Biochemist: The target is phosphoglycolate phosphatase from Paracoccaceae: MAAIIFDLDGTLVDSVPDIHAAVTLMLADHQASPMDMSQVRSFIGNGVPALISKVMEARDEDPADAKRHAQLEATFMRHYTAAPAKLSQLFPGVRKALLKLQGAGHAMALCTNKPIIPARAMLASFELENLLPLVIGGDSLPVRKPDPAPLHAAARAMGADPVLYIGDSEVDAEAAERAAIPLMLFTQGYRKSPIAALTHSATFDHFDELPRLISRFADR

The starting minibinder is: MRLRLERISRETYRAVVRLAKRLREAGLITEEDEERIVFILNESPYVNELIVIEEKIEMLIERHRRQ

Modelled complex:
């Protein structure tokens, strides 16, 4: 039996389409042209404040303009919370893998830089909330990944050993390394760097592989 | 042990809200910190996450002390 912590965006859910839609609506509300989905995808991982800063930088606005940043963030959050899972899809095999891990007696939690409201709404939309009843969102603590505190908080709340982390990106790899928690790296998410550049304990490219991989680590 | 999706009681909610208020009044956390604690409690009011709220409070107090 293990405590398994999951990232959300780029790991369990392909959420770029809904994030892109909310950015598009935010920009339209401020009389600005939409950005490419691939560009918005590259901004995902460090939470909403960082996403807004990246959008501002790409538009030659000063991300240190706190009033403007706060206005844009509020607009984005309004649009995003209204439709957080309309266009998003689970990655292949996710539901089946989570059900198998639950049936094997593992405790499971979510640790995401996504704010808590859209994170819980997304879990509810995919009927995953009872599989992942503990959620740490990007605004749950005063810090977010790659700081190790969110992973440590999840581990404390779960109270089980060993602790394993499932994520897809540079932020996840850094957070897991700093937390001293093994990372199972999902390779089909939003990572920009080569796999070899990220500290990890194992890789997988389809969730059908995950239950066997977890079993090997839980048995050590 | 299996985690469950269980909401906190009204008594626990009120106790956490009162604690956050007293910490702000004592100058141990800011008004913004108090608002963020209450926001999280309102939006994710689950028993398993009380430890996360505790961690949040401890971190906010420590950050304030360093300033």
């Amino acid at each position: 039996m293990a405590a398994i912590i999951f990232d959300l965006d780029g790991t369990l859910v392909d959420s770029v389409p809904d994030i892109h839609a909310a950015v598009t609506l935010m920009l339209a509300d401020h009389q600005a042209s939409p950005m490419d989905m691939s560009q918005v995808r590259s901004f995902i991982g460090n939470g909403v404040p960082a996403l807004i800063s990246k959008v501002m930088e790409a538009r030659d606005e000063d991300p240190a303009d706190a009033k403007r940043h706060a206005q844009l963030e509020a607009t984005f959050m309004r649009h995003y919370t209204a439709a957080p899972a309309k266009l998003s899809q689970l990655f292949p095999g996710v539901r089946k893998a989570l059900l198998k891990l639950q049936g094997a007696g593992h405790a499971m939690a979510l640790c995401t830089n996504k704010p808590i409201i859209p994170a819980r709404a997304m879990l509810a939309s995919f009927e995953l909330e009872n599989l992942l009843p503990l959620v740490i969102g990007g605004d749950s603590l005063p810090v977010r990944k790659p700081d190790p505190a969110p992973l440590h908080a999840a581990a404390r709340a779960m109270g089980a050993d060993p602790v394993l982390y499932i994520g897809d990106s540079e932020v996840d790899a850094e957070a897991a390394e700093r937390a001293a928690i093994p990372l199972m790296l999902f390779t089909q998410g939003y990572r920009k760097s080569p796999i070899a550049a990220l500290t990890h304990s194992a890789t997988f490219d389809h969730f059908d592989e995950l239950p066997r991989l977890i079993s090997r680590f839980a048995d050590r | 042990m299996r985690l469950r999706l269980e909401r906190i009681s009204r008594e626990t909610y009120r106790a956490v809200v009162r604690l956050a208020k007293r910490l702000r009044e004592a100058g141990l956390i800011t008004e913004e910190d108090e608002e963020r604690i209450v926001f999280i409690l309102n939006e994710s009011p689950y028993v398993n996450e009380l430890i996360v709220i505790e961690e949040k409070i401890e971190m906010l107090i420590e950050r304030h002390r360093r300033q």

Where do they meet?

Structural biologist: Mainly along the target's Pro133 to Val143 strand and loop, flanked by helices bearing Arg120 and Arg156. All structures and binding effects here are computed, not measured.

Biochemist: Binder Ile51, in helix 3, touches target Arg156 and Ala157. Is it true that I51Y would leave binding unaffected?

Structural biologist: Yes, predicted binding is essentially unaffected. Tyrosine keeps only the Ala157 contact, so its ring apparently adds nothing. The parent sequence, our best so far, stays.

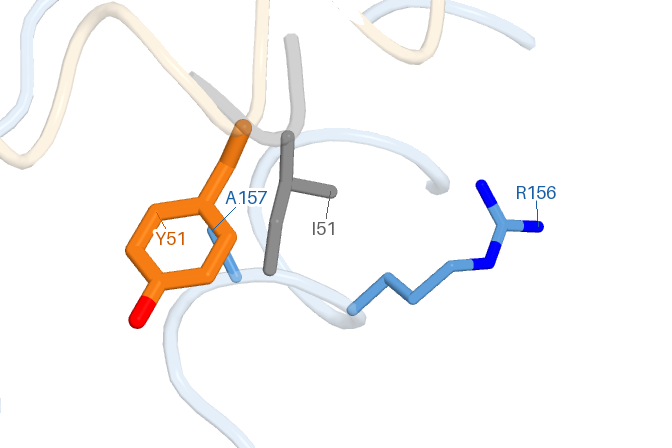
I51Y near target Arg156 and Ala157, with the old side chain gray, the new orange and target residues blue. Each close-up shows one of several predicted models, with close polar atoms joined by dashes; the text counts only contacts that most of the models share.

Biochemist: Binder Ile40 meets target Asp139 and Ser140, Val52 meets Ile136 and Leu141, and Arg63 grazes Pro142. Would dropping I40N, V52K and R63L mean missing a better binder?

Structural biologist: No, predicted binding declines sharply, with no reliable placement. Burying lysine among hydrophobic residues may hurt, though no edit is isolated.

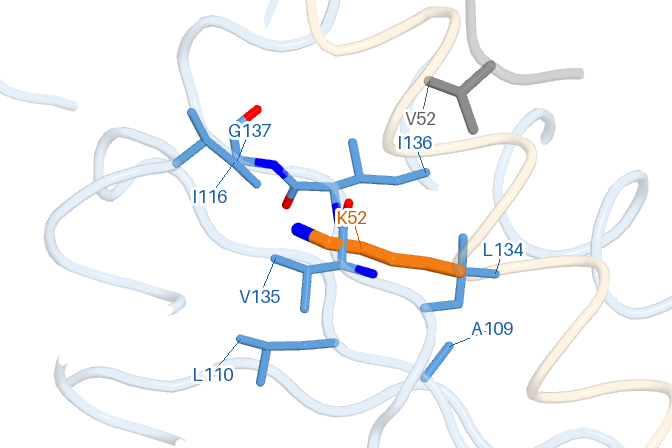
V52K overlaid on the parent pose near target Leu134, Val135 and Ile136.

Biochemist: Binder Ser44 touches target Ile116 and hydrogen-bonds to Arg120, while Asn48 brushes Leu134 and Ala157. Do I40Q, S44R and N48Q together leave binding unchanged?

Structural biologist: No, predicted binding goes down. The docking is too uncertain to show why.

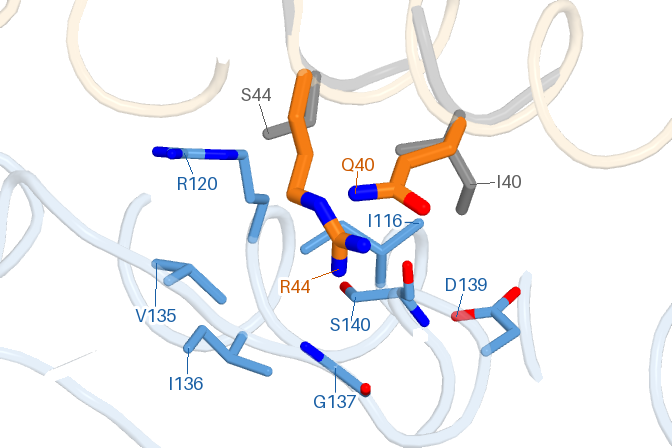
S44R and I40Q overlaid on the parent pose near target Arg120, Asp139 and Ser140.

Biochemist: Binder loop residue Leu5 rests against target Glu129 and Pro133. How does binding shift, if at all, with L5F?

Structural biologist: Far downward, in the prediction, with no dependable pose. The ring may suit this spot less than leucine's flexible branch.

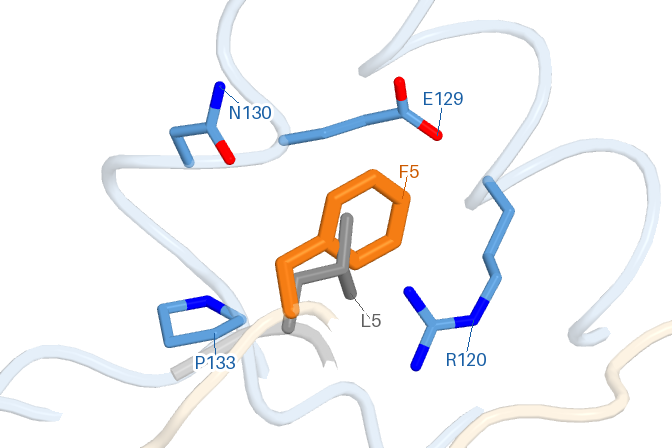
L5F near target Glu129 and Pro133.

Biochemist: Binder Tyr46, in a loop, lies against target Arg120. Does Y46V cost us anything?

Structural biologist: Yes, much of the predicted binding is lost, and placement becomes uncertain. Valine probably covers less surface than the ring.

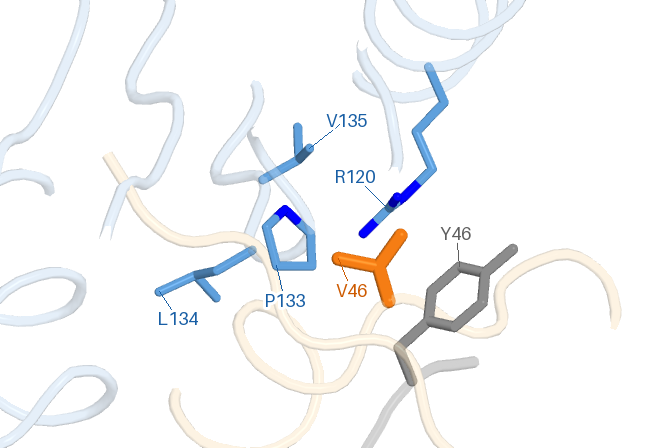
Y46V overlaid on the parent pose near target Arg120 and Pro133.

Biochemist: Binder Arg4 only skims target Pro133. Is it true that R4Y would make no difference?

Structural biologist: No, predicted binding drops steeply and no clear pose emerges. That faint contact doesn't explain it.

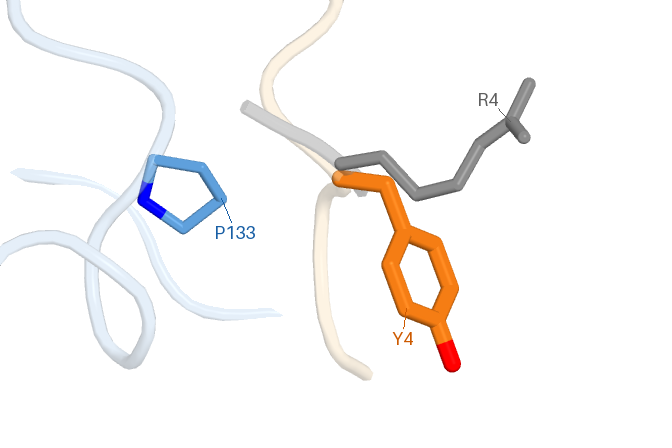
R4Y overlaid on the parent pose beside target Pro133.

Biochemist: Binder Phe39, in helix 2, contacts target Ile117. Would skipping F39Y mean missing a better binder?

Structural biologist: No, it is predicted to bind about the same. The ring still meets Ile117, and the hydroxyl seems dispensable.

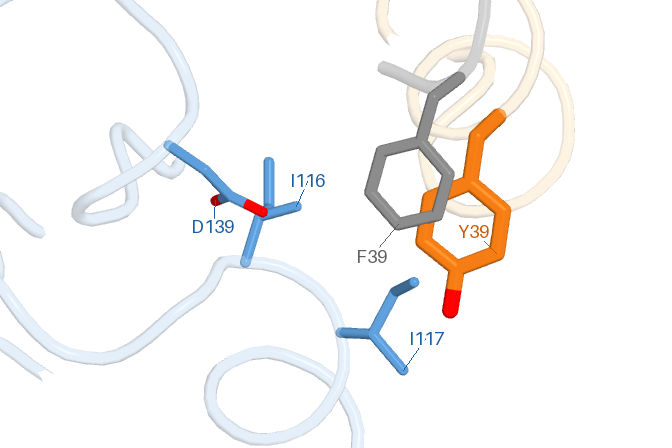
F39Y near target Ile116 and Ile117.

Biochemist: Binder Glu54 has no steady partner, unlike Ile40 by target Ser140 and Tyr46 by Arg120. Do I40H, Y46Q and E54I leave binding unchanged?

Structural biologist: No, predicted binding falls a long way, without a trustworthy pose. Losing the tyrosine ring may contribute.

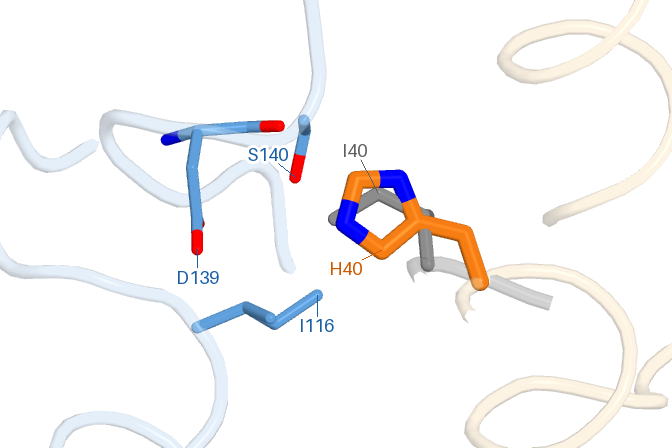
I40H near target Asp139 and Ser140.

Biochemist: Back at binder Leu5, against target Glu129 and Pro133, how does binding shift with L5I?

Structural biologist: Downward, as modelled, and the pose is uncertain. Isoleucine has the same size but branches earlier, so shape probably matters.

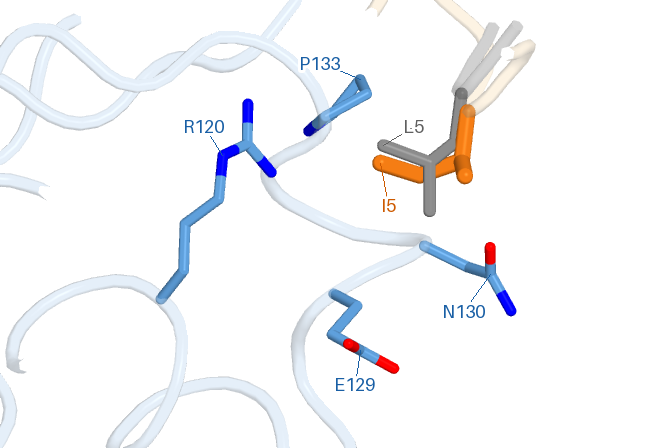
L5I near target Glu129 and Pro133.

Biochemist: Binder Lys56 touches target Pro142 and hydrogen-bonds to the Asp139 and Ser140 backbone, the residues Ile40 meets. Ser44 bonds to Arg120. Do I40Q, S44R and K56L cost us anything?

Structural biologist: No, they gain greatly in predicted binding, and this becomes the parent sequence. Binder Gln40 hydrogen-bonds to target Ser140 and the Asp139 backbone. Arg44 bonds to Ser140 and the Val135 backbone, despite Arg120's like charge nearby. Leu56 nestles against Leu141 and Pro142, and binder Arg36 now reaches the Asp139 and Leu141 backbone.

Polar groups thus meet polar groups while leucine covers a greasy patch, which plausibly explains the gain. I40Q and S44R fared worse alongside N48Q, so context matters, and no single edit earns the credit.

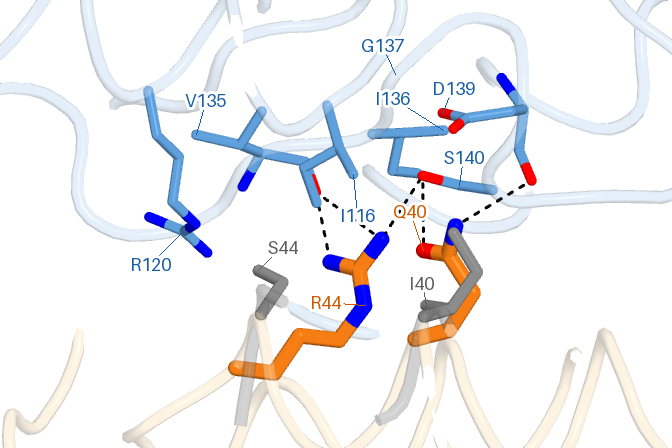
S44R and I40Q near target Val135, Asp139 and Ser140.

Biochemist: Binder Glu43 touches target Ile116 and Ile117, and its backbone bonds to Arg120. Is it true that E43Q would leave binding unaffected?

Structural biologist: No, predicted binding rises, making this the parent sequence. The contacts are unchanged, but a neutral amide may be easier than a charge to bury against isoleucines.

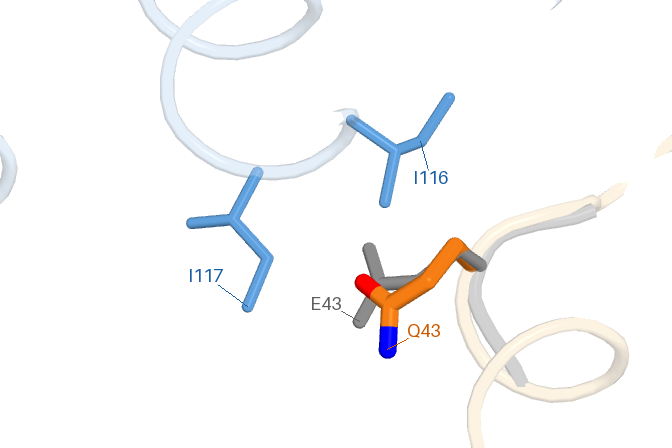
E43Q near target Ile116 and Ile117.

Biochemist: Binder Tyr46 now rests on target Pro133, Ile51 touches Arg156 and Ala157, and Glu54 forms a salt bridge with Arg156. Would dropping Y46V, I51Y and E54R mean missing a better binder?

Structural biologist: No, predicted binding declines sharply, with no settled pose. Arg54 could repel target Arg156, but the other edits may also contribute.

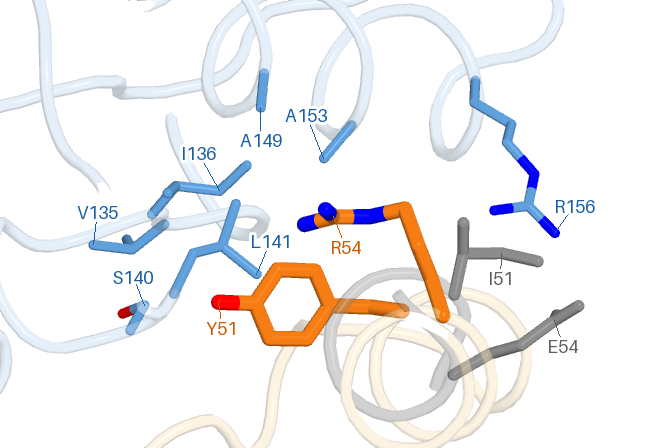
I51Y and E54R overlaid on the parent pose near target Ala153 and Arg156.

Biochemist: Does I51Y alone, at that contact with target Arg156 and Ala157, leave binding unchanged?

Structural biologist: No, predicted binding plunges and the placement is unreliable. The starting binder tolerated it, so perhaps the revised interface has less room for a ring.

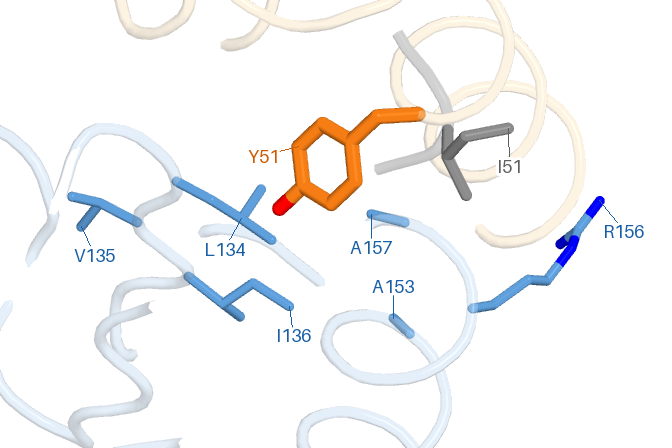
I51Y overlaid on the parent pose near target Arg156 and Ala157.

Biochemist: How does binding shift with Y46V alone, replacing the ring on target Pro133?

Structural biologist: Downward, by prediction. Valine only grazes Pro133, again suggesting it is too small.

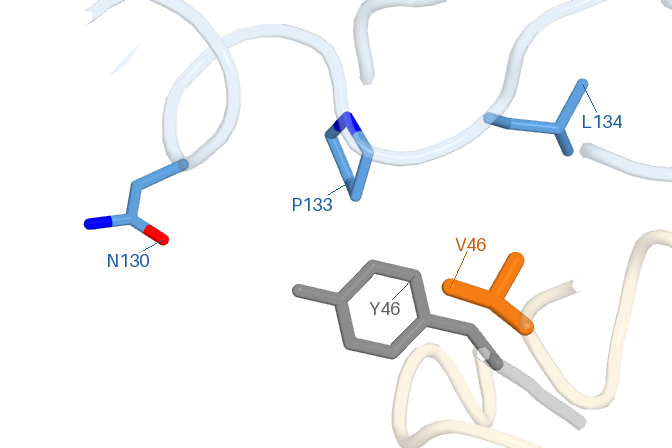
Y46V near target Pro133 and Leu134.

Biochemist: Binder Leu5 and Tyr46 share target Pro133, and Asn48 brushes Ala157. Do L5F, Y46V and N48Q cost us anything?

Structural biologist: Yes, predicted binding falls. Phe5 and Val46 both reach Pro133 and Gln48 meets Ala157, but binder Leu3 leaves Pro133 and Arg44 loses its bonds to Val135 and Ser140. Those losses may outweigh the new packing.

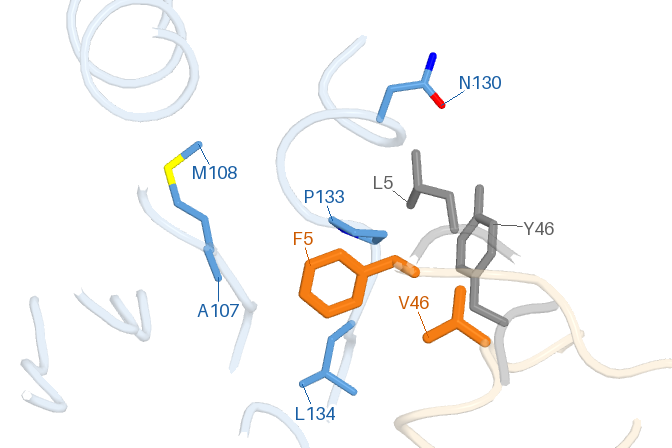
L5F and Y46V near target Pro133 and Leu134.

Biochemist: Binder Gln40 bonds to target Asp139 and Ser140, Pro45 skims Arg120, and Glu54 pairs with Arg156. Is it true that Q40M, P45I and E54T would leave binding unaffected?

Structural biologist: No, predicted binding drops heavily. Met40 touches target Ile116 and Ser140 without hydrogen-bonding, Ile45 and Thr54 have no steady partners, and Arg44 loses both bonds. The depleted polar network is the likely cause.

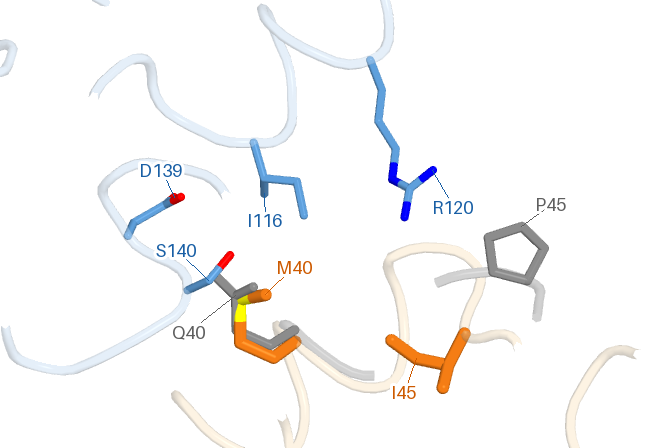
Q40M and P45I near target Ile116, Arg120 and Ser140.

Biochemist: Binder Arg36 and Gln40 bond to the target's Asp139 loop. Glu49 pairs with Arg120, touches Leu134 and bonds to the Val135 backbone. Would dropping R36Q, Q40E and E49R mean missing a better binder?

Structural biologist: No, predicted binding declines steeply, with no credible pose. Glu40 near target Asp139 and Arg49 near Arg120 could both bring repulsion.

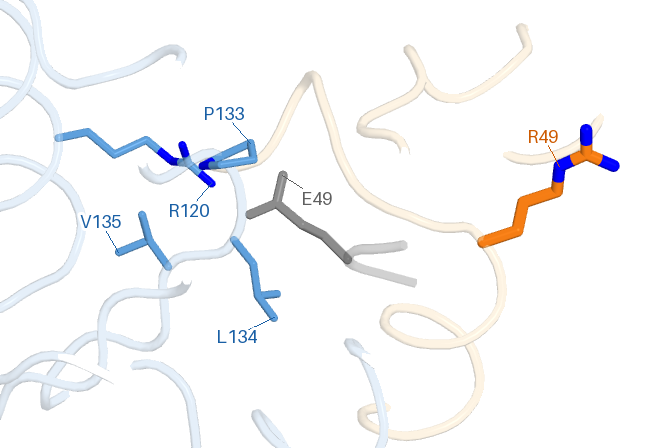
E49R overlaid on the parent pose near target Arg120 and Val135.

Biochemist: Which design comes out best?

Structural biologist: The one carrying I40Q, E43Q, S44R and K56L, confidently modelled and predicted to bind far better than the start: MRLRLERISRETYRAVVRLAKRLREAGLITEEDEERIVFQLNQRPYVNELIVIEELIEMLIERHRRQ

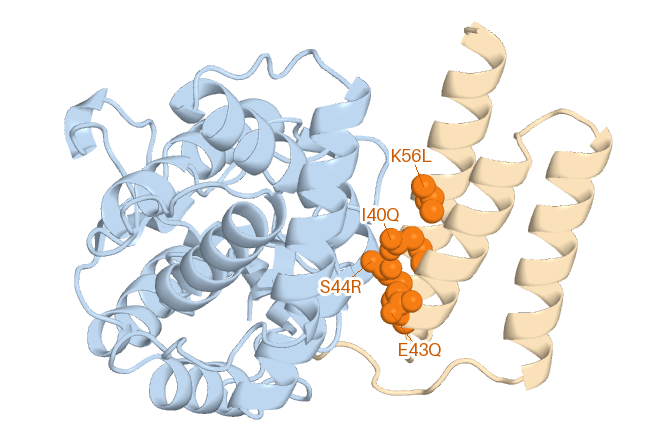
The final complex, with the target pale blue, the binder pale orange and changed side chains as orange spheres.

Biochemist: So what does this target want?

Structural biologist: The predictions favor hydrogen-bond donors at binder positions 36, 40 and 44, serving the target's Val135 to Leu141 stretch. They favor acids at 49 and 54, opposite target Arg120 and Arg156, and neutral glutamine at 43, which joins an aromatic residue at 39 against Ile116 and Ile117.

Hydrophobic packing supplies the rest: binder Leu3, Leu5 and Tyr46 around target Pro133, Ile51 by Ala157, Val52 on Ile136, and Leu56, Met59 and Leu60 around Pro142. The predictions argue against reshaping Leu5, shrinking Tyr46, or putting tyrosine at 4 or, in this interface, 51. Less certainly, since those edits came in groups, they discourage lysine at 52 and reversing the charges that face the target's arginines.